Antibody variants against antibiotic biosynthesis monooxygenase

Target, antibiotic biosynthesis monooxygenase: MQVSEKCRGFTQLIEFQINPQQQDALVAALSTQSERLAEGHDGFLSASVQVSEDGRRVLNYLQWQSRADGEAAFKFFEQRGEDFWTLIRAHQATVVTFGSFQVLQSFERSHDNALHCRLNG

Starting antibody Fv, numbered sequentially along each chain: VH: EVQLVQSGAEVKKPGESLKISCKGSGYTFTKYLIGWVRQMPGKGLEWMGMIDLENSNIYYSEKFKVQVTISADKSISTAYLQWSSLKASDTAMYYCARDSGPKSDAFDYWGQGTLVTVSS VL: DIVMTQTPLSLSVTPGQPASISCRSSQSFEFEFLLRFLHWYLQKPGQSPQLLIYEVSKRFSGVPDRFSGSGSGTDFTLKISRVEAEDVGVYYCMQSMPGYSTFGQGTKVEIK

In silico complex, binder last:
């Protein structure tokens, strides 16, 4: 099986600390932004908004075809006055960590209950 | 012209309370953040925390979180830094600064500083 | 916690000569949109700090073009192409990520 160079992906994640009272609102805001990314940016692959089991942290997990696609998407929002960081501050969220990763390999289960290897290189 | 004017120097004894002020003028006070920065004698700058005047959210450095209270009175365009019980180790220069927020997140304008001296 | 480490801590420069100050972050600023959170300040003797460079490389209003900033990832640099007497003071880098800001230790610049 030949691995294609077209199997490239870029993971962008930002983890926030948040007061429990504002968690639902932050999740809703991040979800709305992800919907807008999906509609407006061909390089957007997926988004996952996750909450830690203790309820004190929120993970914004984004996947892009490339780093350039992710960078362009954030620039797009800045140019339209919809700054991501204003959204974060409105919910009194504190950035805990952030990171970027090239996706070397991913596996997911299909509807046929088979494990598929998806290389993003 | 943007200005931040701080209250005057203070000489206090350990255990006393203190509230110092920072009044902003020449801009829309409620559209920015005000940060507080400590400089101990002969030392560098330390970020203490800040208040977002638009949504009233307050952020503290973990080092200062239980030592000071940050607040504001929007009706008079004034931010405050407050101690309930001063220690000699609180002797320092205290600056307020305007955080430009969504545009750059830098402290673009600074107050003149308030010298606080705590001694027996 | 993001620690900002400056080198050198002290710098003595002959007037008209260049100066370079480094600031290293304990966490990599991996995205271009995060560079908006890296800034430089100057505190002249007896004065409040003043903004010099914001967002890594943008000069604040009124700052001479002899000041320039650059960097990415963990390594950032402030350069003064020709040091003048008025440039004496302590230079600080700062990161301002939402909810938490930190300064470098400062670099004292003096004239020989």
């Amino acid at each position: 099986m030949q691995v294609s160079e077209k199997c490239r992906g870029f993971t962008q994640l930002i983890e926030f600390q948040i007061n429990p009272q504002q968690q639902d609102a932050l999740v809703a805001a991040l979800s709305t932004q992800s919907e807008r990314l999906a509609e407006g940016h061909d390089g957007f692959l997926s988004a996952s908004v996750q909450v830690s089991e203790d309820g004190r942290r929120v993970l914004n997990y984004l996947q892009w075809q490339s780093r350039a696609d992710g960078e362009a998407a954030f620039k797009f929002f800045e140019q339209r006055g919809e700054d991501f960081w204003t959204l974060i501050r409105a919910h009194q969220a504190t950035v805990v960590t952030f990171g970027s990763f090239q996706v070397l390999q991913s596996f997911e289960r299909s509807h046929d209950n088979a494990l598929h290897c998806r290389l993003n290189g | 012209e943007v200005q931040l004017v701080q209250s005057g120097a203070e000489v206090k004894k350990p255990g006393e309370s203190l509230k110092i002020s920072c009044k902003g003028s020449g801009y829309t006070f409620t559209k920015y953040l005000i940060g507080w920065v400590r400089q101990m004698p002969g030392k560098g700058l330390e970020w203490m925390g800040m208040i977002d005047l638009e949504n009233s959210n307050i952020y503290y450095s973990e080092k200062f979180k239980v030592q000071v209270t940050i607040s504001a009175d929007k009706s008079i365009s004034t931010a405050y830094l407050q101690w309930s019980s001063l220690k000699a180790s609180d002797t320092a220069m205290y600056y307020c600064a305007r955080d430009s927020g969504p545009k750059s997140d830098a402290f673009d304008y600074w107050g003149q500083g308030t010298l606080v001296t705590v001694s027996s | 916690d993001i620690v900002m480490t400056q080198t050198p801590l002290s710098l003595s420069v002959t007037p008209g000569q260049p100066a370079s100050i480094s600031c290293r972050s304990s966490q990599s600023f991996e995205f271009e949109f995060l560079l908006r959170f890296l800034h430089w300040y100057l505190q002249k003797p007896g004065q409040s700090p003043q903004l010099l460079i914001y967002e890594v490389s943008k000069r604040f209003s009124g700052v001479p073009d002899r000041f320039s900033g650059s960097g990415s990832g963990t390594d950032f640099t402030l350069k003064i192409s020709r040091v003048e007497a008025e440039d004496v003071g302590v230079y600080y880098c700062m990161q301002s990520m939402p909810g938490y800001s930190t300064f470098g230790q400062g670099t004292k610049v003096e004239i020989k």

All structures and binding changes described here were predicted by computer, and none was measured in the laboratory.

1. The first round combined heavy Y59N with light F31L. Heavy Tyr59 had hydrogen-bonded to the backbone of target Arg89 and rested against target Gln92, while light Phe31 had touched target Phe10, Gln12, Gly99 and Ser100. Predicted binding was about the same, so the starting design remained the parent, the best design so far. Heavy Asn59 only grazed the target, light Leu31 kept most of the old contacts, and a hydrogen bond from the light Phe33 backbone to target Glu71 disappeared. Neither replaced ring seemed essential.

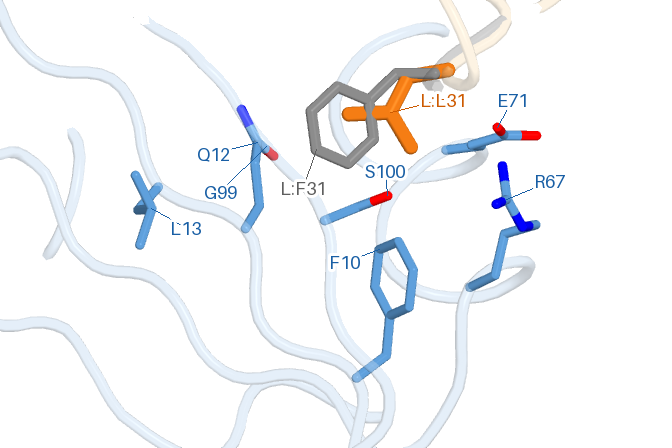
Light F31L near target Phe10, Gln12 and Ser100, with the old side chain in gray, the new one in orange and target residues in blue. Only one of the repeated predictions is pictured each time, with dashes for its possible hydrogen bonds; the description keeps to bonds found in a majority of the models.

2. Heavy N57K was paired with light Q27F. Heavy Asn57 had touched target Gln92 and hydrogen-bonded to the backbone of target Arg89; light Gln27 had lain against target Phe98 and bonded to its backbone. The predicted loss was large, and the parent was kept. The variant could not be placed reliably on the target. Losing amides that bonded to the target backbone was a plausible cause, though neither edit was tested alone.

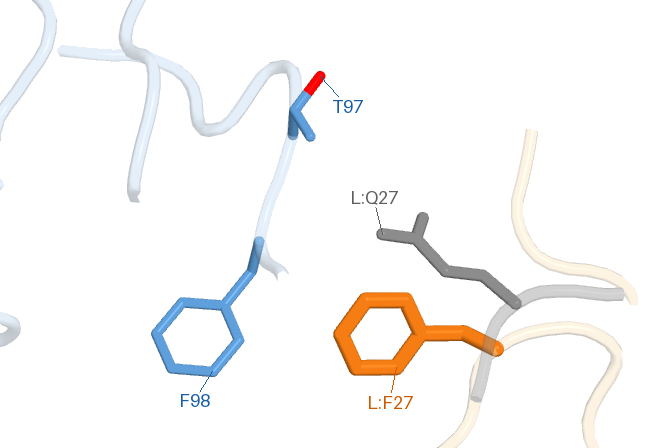
Light Q27F beside target Thr97 and Phe98.

3. Light F31R put a positive charge where the phenyl ring had met target Phe10, Gln12, Gly99 and Ser100. The edit was predicted to weaken binding and was dropped. Light Arg31 formed a salt bridge with target Glu71 but also pressed against target Arg67, and the light Phe33 backbone lost its bond to target Glu71. Repulsion between the arginines probably outweighed the new salt bridge.

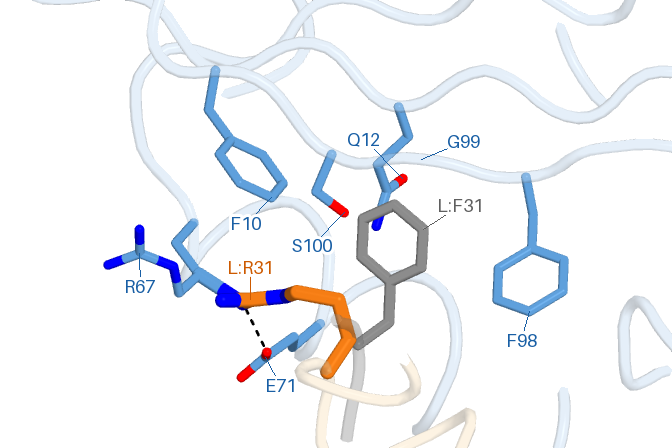
Light F31R among target Phe10, Arg67, Glu71 and Ser100.

4. Light F31Q offered a neutral amide to the same patch around target Phe10. Predicted binding hardly changed, and the parent stayed. Light Gln31 still touched target Phe10 and Ser100 and hydrogen-bonded to target Gln12, perhaps offsetting contacts lost by light Glu30 and Phe33. The backbone bond to target Glu71 vanished here too, so its loss alone was unlikely to explain the arginine result.

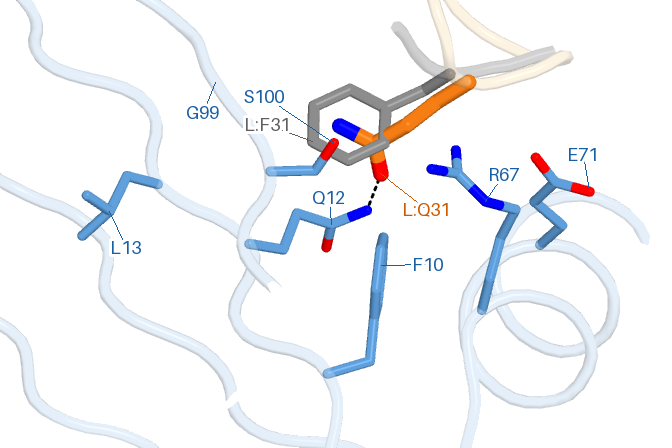
Light F31Q with target Phe10, Gln12 and Ser100.

5. Heavy L33W came with light F31M. Heavy Leu33 had only brushed target Arg89, and light Phe31 had occupied the patch around target Phe10. The result was a predicted gain, and this variant became the parent. Heavy Trp33 packed against target Arg89, while light Met31 touched target Phe10, Arg67, Glu71 and Ser100; light Glu30 let go of target Ser100. An indole offers arginine a broad face suited to cation–π contact, and methionine is flexible and uncharged. Either could have contributed.

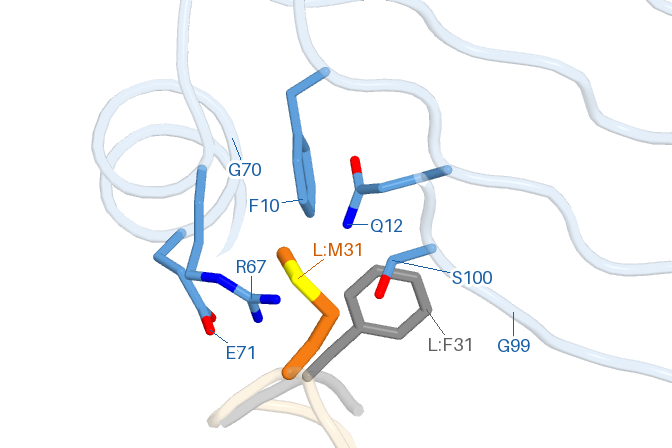
Light F31M amid target Phe10, Arg67, Glu71 and Ser100.

6. Light F33V and light P98I were tried together. Light Phe33 had contacted target Phe74 and Trp85. Light Pro98 had nestled against target Trp85, Ile88 and Val95, with a hydrogen bond joining its backbone to that valine's. Predicted binding was much weaker, and both edits were discarded. No dependable arrangement of the complex emerged. Valine may have been too short to reach the aromatic surface, or removing proline may have loosened the loop.

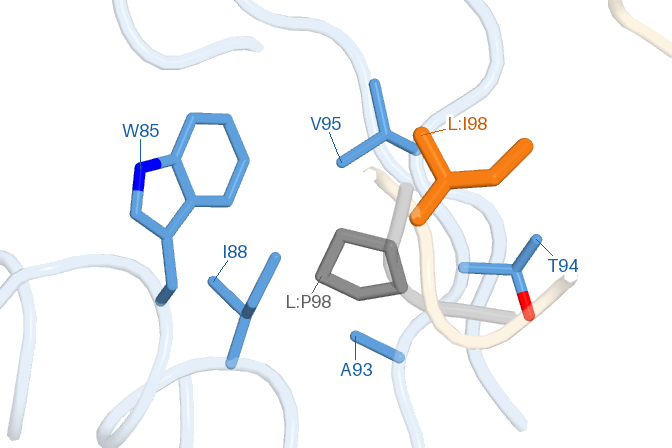
Light P98I next to target Trp85, Ile88 and Val95.

7. Light G99P replaced a glycine in CDR-L3 that had only skimmed target Ala93 and Thr94. The predicted effect was strongly negative, leaving the parent in place. The variant's position on the target was uncertain, and such faint original contacts did not explain the result. Glycine can adopt backbone angles forbidden to proline, so the edit may have distorted the loop that presented light Pro98.

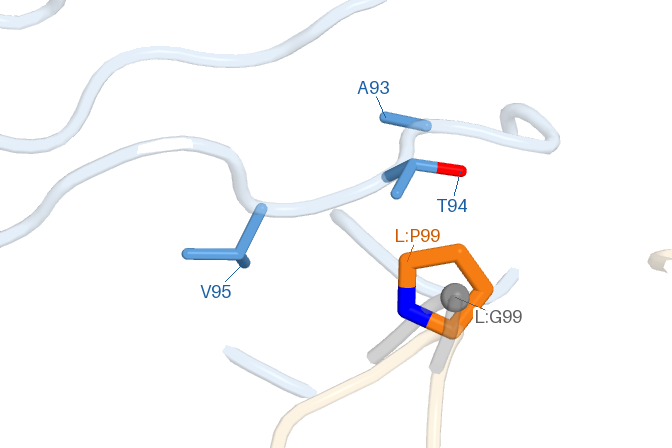
Light G99P, overlaid on the parent's pose, near target Ala93, Thr94 and Val95.

8. This round joined light F29W to light R36N. Light Phe29 had leaned on target Phe98, while light Arg36 had formed a salt bridge with target Asp83 and lain against target Trp85. The pair was predicted to weaken binding greatly and was not kept. Light Trp29 still met target Phe98, but light Asn36 made only faint contact with target Glu78. The loss of arginine's charge and reach seemed the likelier cause, although the bulkier tryptophan could not be excluded.

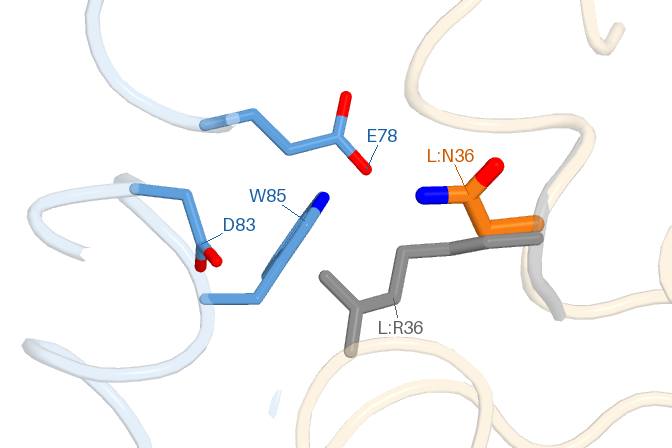
Light R36N with target Glu78, Asp83 and Trp85.

9. Heavy G101W and light P98F both introduced aromatic rings. Heavy Gly101 had scarcely reached target Arg89, whereas light Pro98 had fitted against target Trp85, Ile88 and Val95. A large predicted loss followed, and the parent stood. The complex was too uncertain for new contacts to be assigned. Either ring might have crowded the interface. As in round 6, the proline's removal was a suspect, but it was again not isolated.

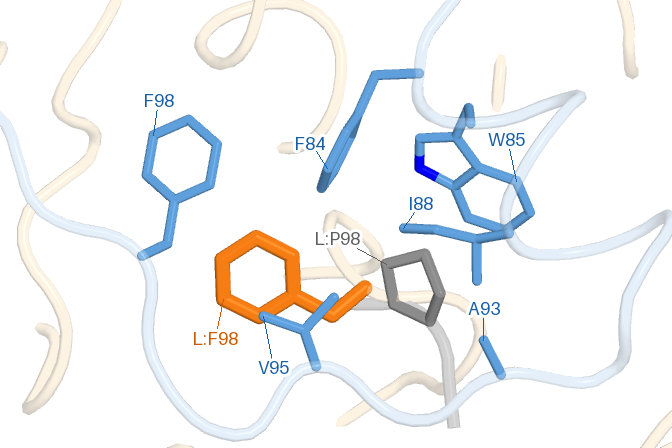
Light P98F near target Trp85, Ile88, Val95 and Phe98.

10. Heavy D99N neutralized an aspartate that had formed a salt bridge with target Arg89. The predicted effect was roughly neutral, and the edit was not carried forward. Heavy Asn99 had no persistent target contact, and target Arg89 now lay near the similarly charged light Arg36. The contacts did not explain why this cost so little; the bridge may have added little net stability.

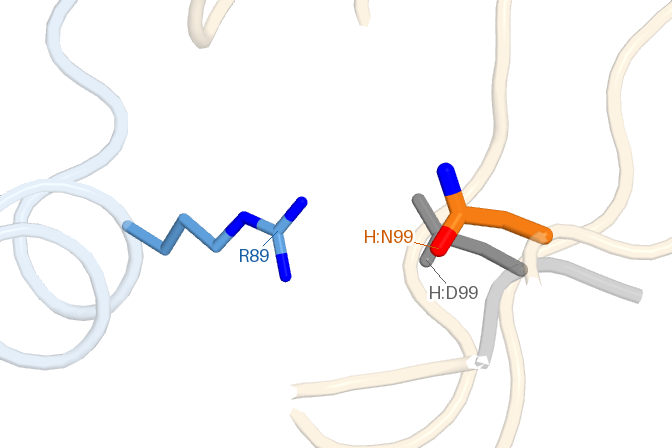
Heavy D99N beside target Arg89.

11. Light M31N accompanied light F33L. Light Met31 had touched target Phe10, Arg67, Glu71 and Ser100, and light Phe33 had spanned target Phe74 and Trp85. Predicted binding was weaker, so the parent was retained. Light Asn31 hydrogen-bonded to target Ser100 but left target Phe10; light Leu33 kept target Phe74 but left target Trp85. Both now touched target Phe98, which lost contact with light Ile2 and Phe29, and light Glu30 lost its backbone bond to target Arg67. The smaller side chains apparently let CDR-L1 settle less favorably.

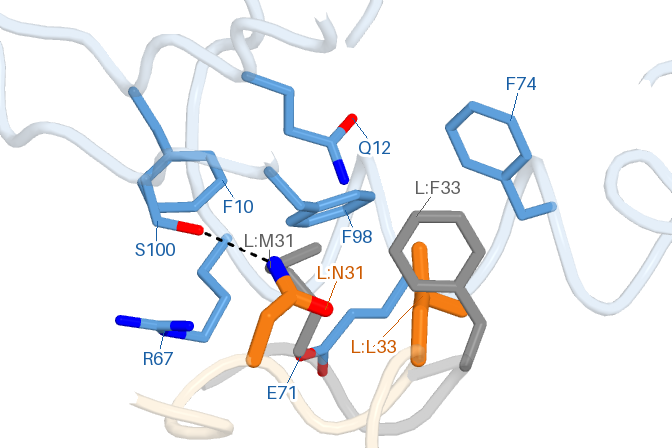
Light M31N and F33L among target Phe10, Phe74, Phe98 and Ser100.

12. Light Y100N changed a CDR-L3 tyrosine that had made no lasting contact with the target. It was predicted to strengthen binding, and the variant became the parent. Light Asn100 hydrogen-bonded to the backbone of target Val95, and heavy Tyr59 gained contact with target Ala93. The short amide probably suited the space along this strand, adding a bond beside the one from light Pro98.

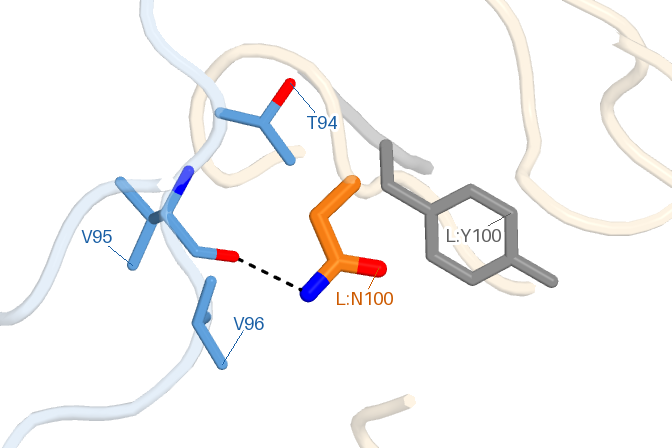
Light Y100N alongside target Thr94, Val95 and Val96.

13. Heavy L53P was combined with light E32R. Heavy Leu53 had not consistently touched the target. Light Glu32 had bonded through its backbone to target Glu71, holding two negative charges close together. The predicted effect was positive, and both edits passed into the new parent. Light Arg32 kept the backbone bond, light Arg36 gained a salt bridge with target Glu78, and heavy Pro53 stayed out of regular contact. Relief of repulsion was the simplest explanation, though an indirect contribution from proline remained possible.

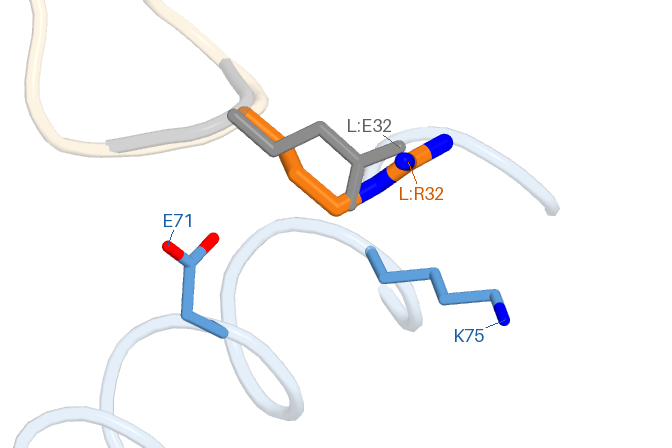
Light E32R near target Glu71 and Lys75.

14. Heavy D99E lengthened the acid that had paired with target Arg89. There was no appreciable predicted gain or loss, and the parent was kept. Heavy Glu99 preserved the salt bridge, while light Arg36 lost its bridge to target Glu78. Together with round 10, this suggested that the position tolerated modest changes in length or charge.

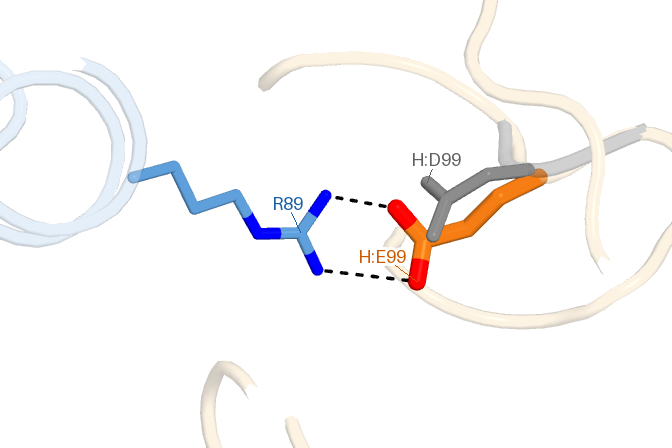
Heavy D99E with target Arg89.

The best design came from round 13 and carried heavy L33W and L53P with light F31M, E32R and Y100N. Its predicted binding was much stronger than the starting design's, and its interface was modelled with confidence.

Final design: VH: EVQLVQSGAEVKKPGESLKISCKGSGYTFTKYWIGWVRQMPGKGLEWMGMIDPENSNIYYSEKFKVQVTISADKSISTAYLQWSSLKASDTAMYYCARDSGPKSDAFDYWGQGTLVTVSS VL: DIVMTQTPLSLSVTPGQPASISCRSSQSFEMRFLLRFLHWYLQKPGQSPQLLIYEVSKRFSGVPDRFSGSGSGTDFTLKISRVEAEDVGVYYCMQSMPGNSTFGQGTKVEIK

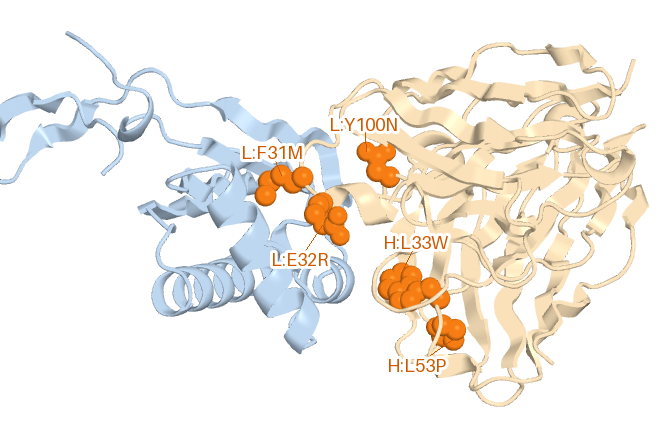
The whole final complex, with the target in pale blue, the antibody in pale orange and side chains that differ from the start as orange spheres.

Overall, the predictions favored an interface carried mainly by the light chain, with hydrophobic side chains around target Trp85, Val95 and Phe98. Light Phe29, Phe33, Leu34, Phe37, Met97 and Pro98 supplied that surface, while the amides of light Gln27 and Asn100 bonded to the backbone of the target strand from Val95 to Phe98. Arginines at light 32 and 36 appeared to suit the acidic target residues Glu71, Glu78 and Asp83, and light 31 accepted several uncharged side chains that kept contact with target Phe10. On the heavy chain, the favored design set Trp33 against target Arg89 and residues 57 to 59 against target Gln92, with some latitude at heavy 59 and 99.

The predictions argued most directly against arginine at light 31 and proline at light 99. On the less certain evidence of paired edits, they also disfavored an acid at light 32, shorter side chains at light 33 and 36, bulk at heavy 101, and replacement of light Pro98, light Gln27 or heavy Asn57.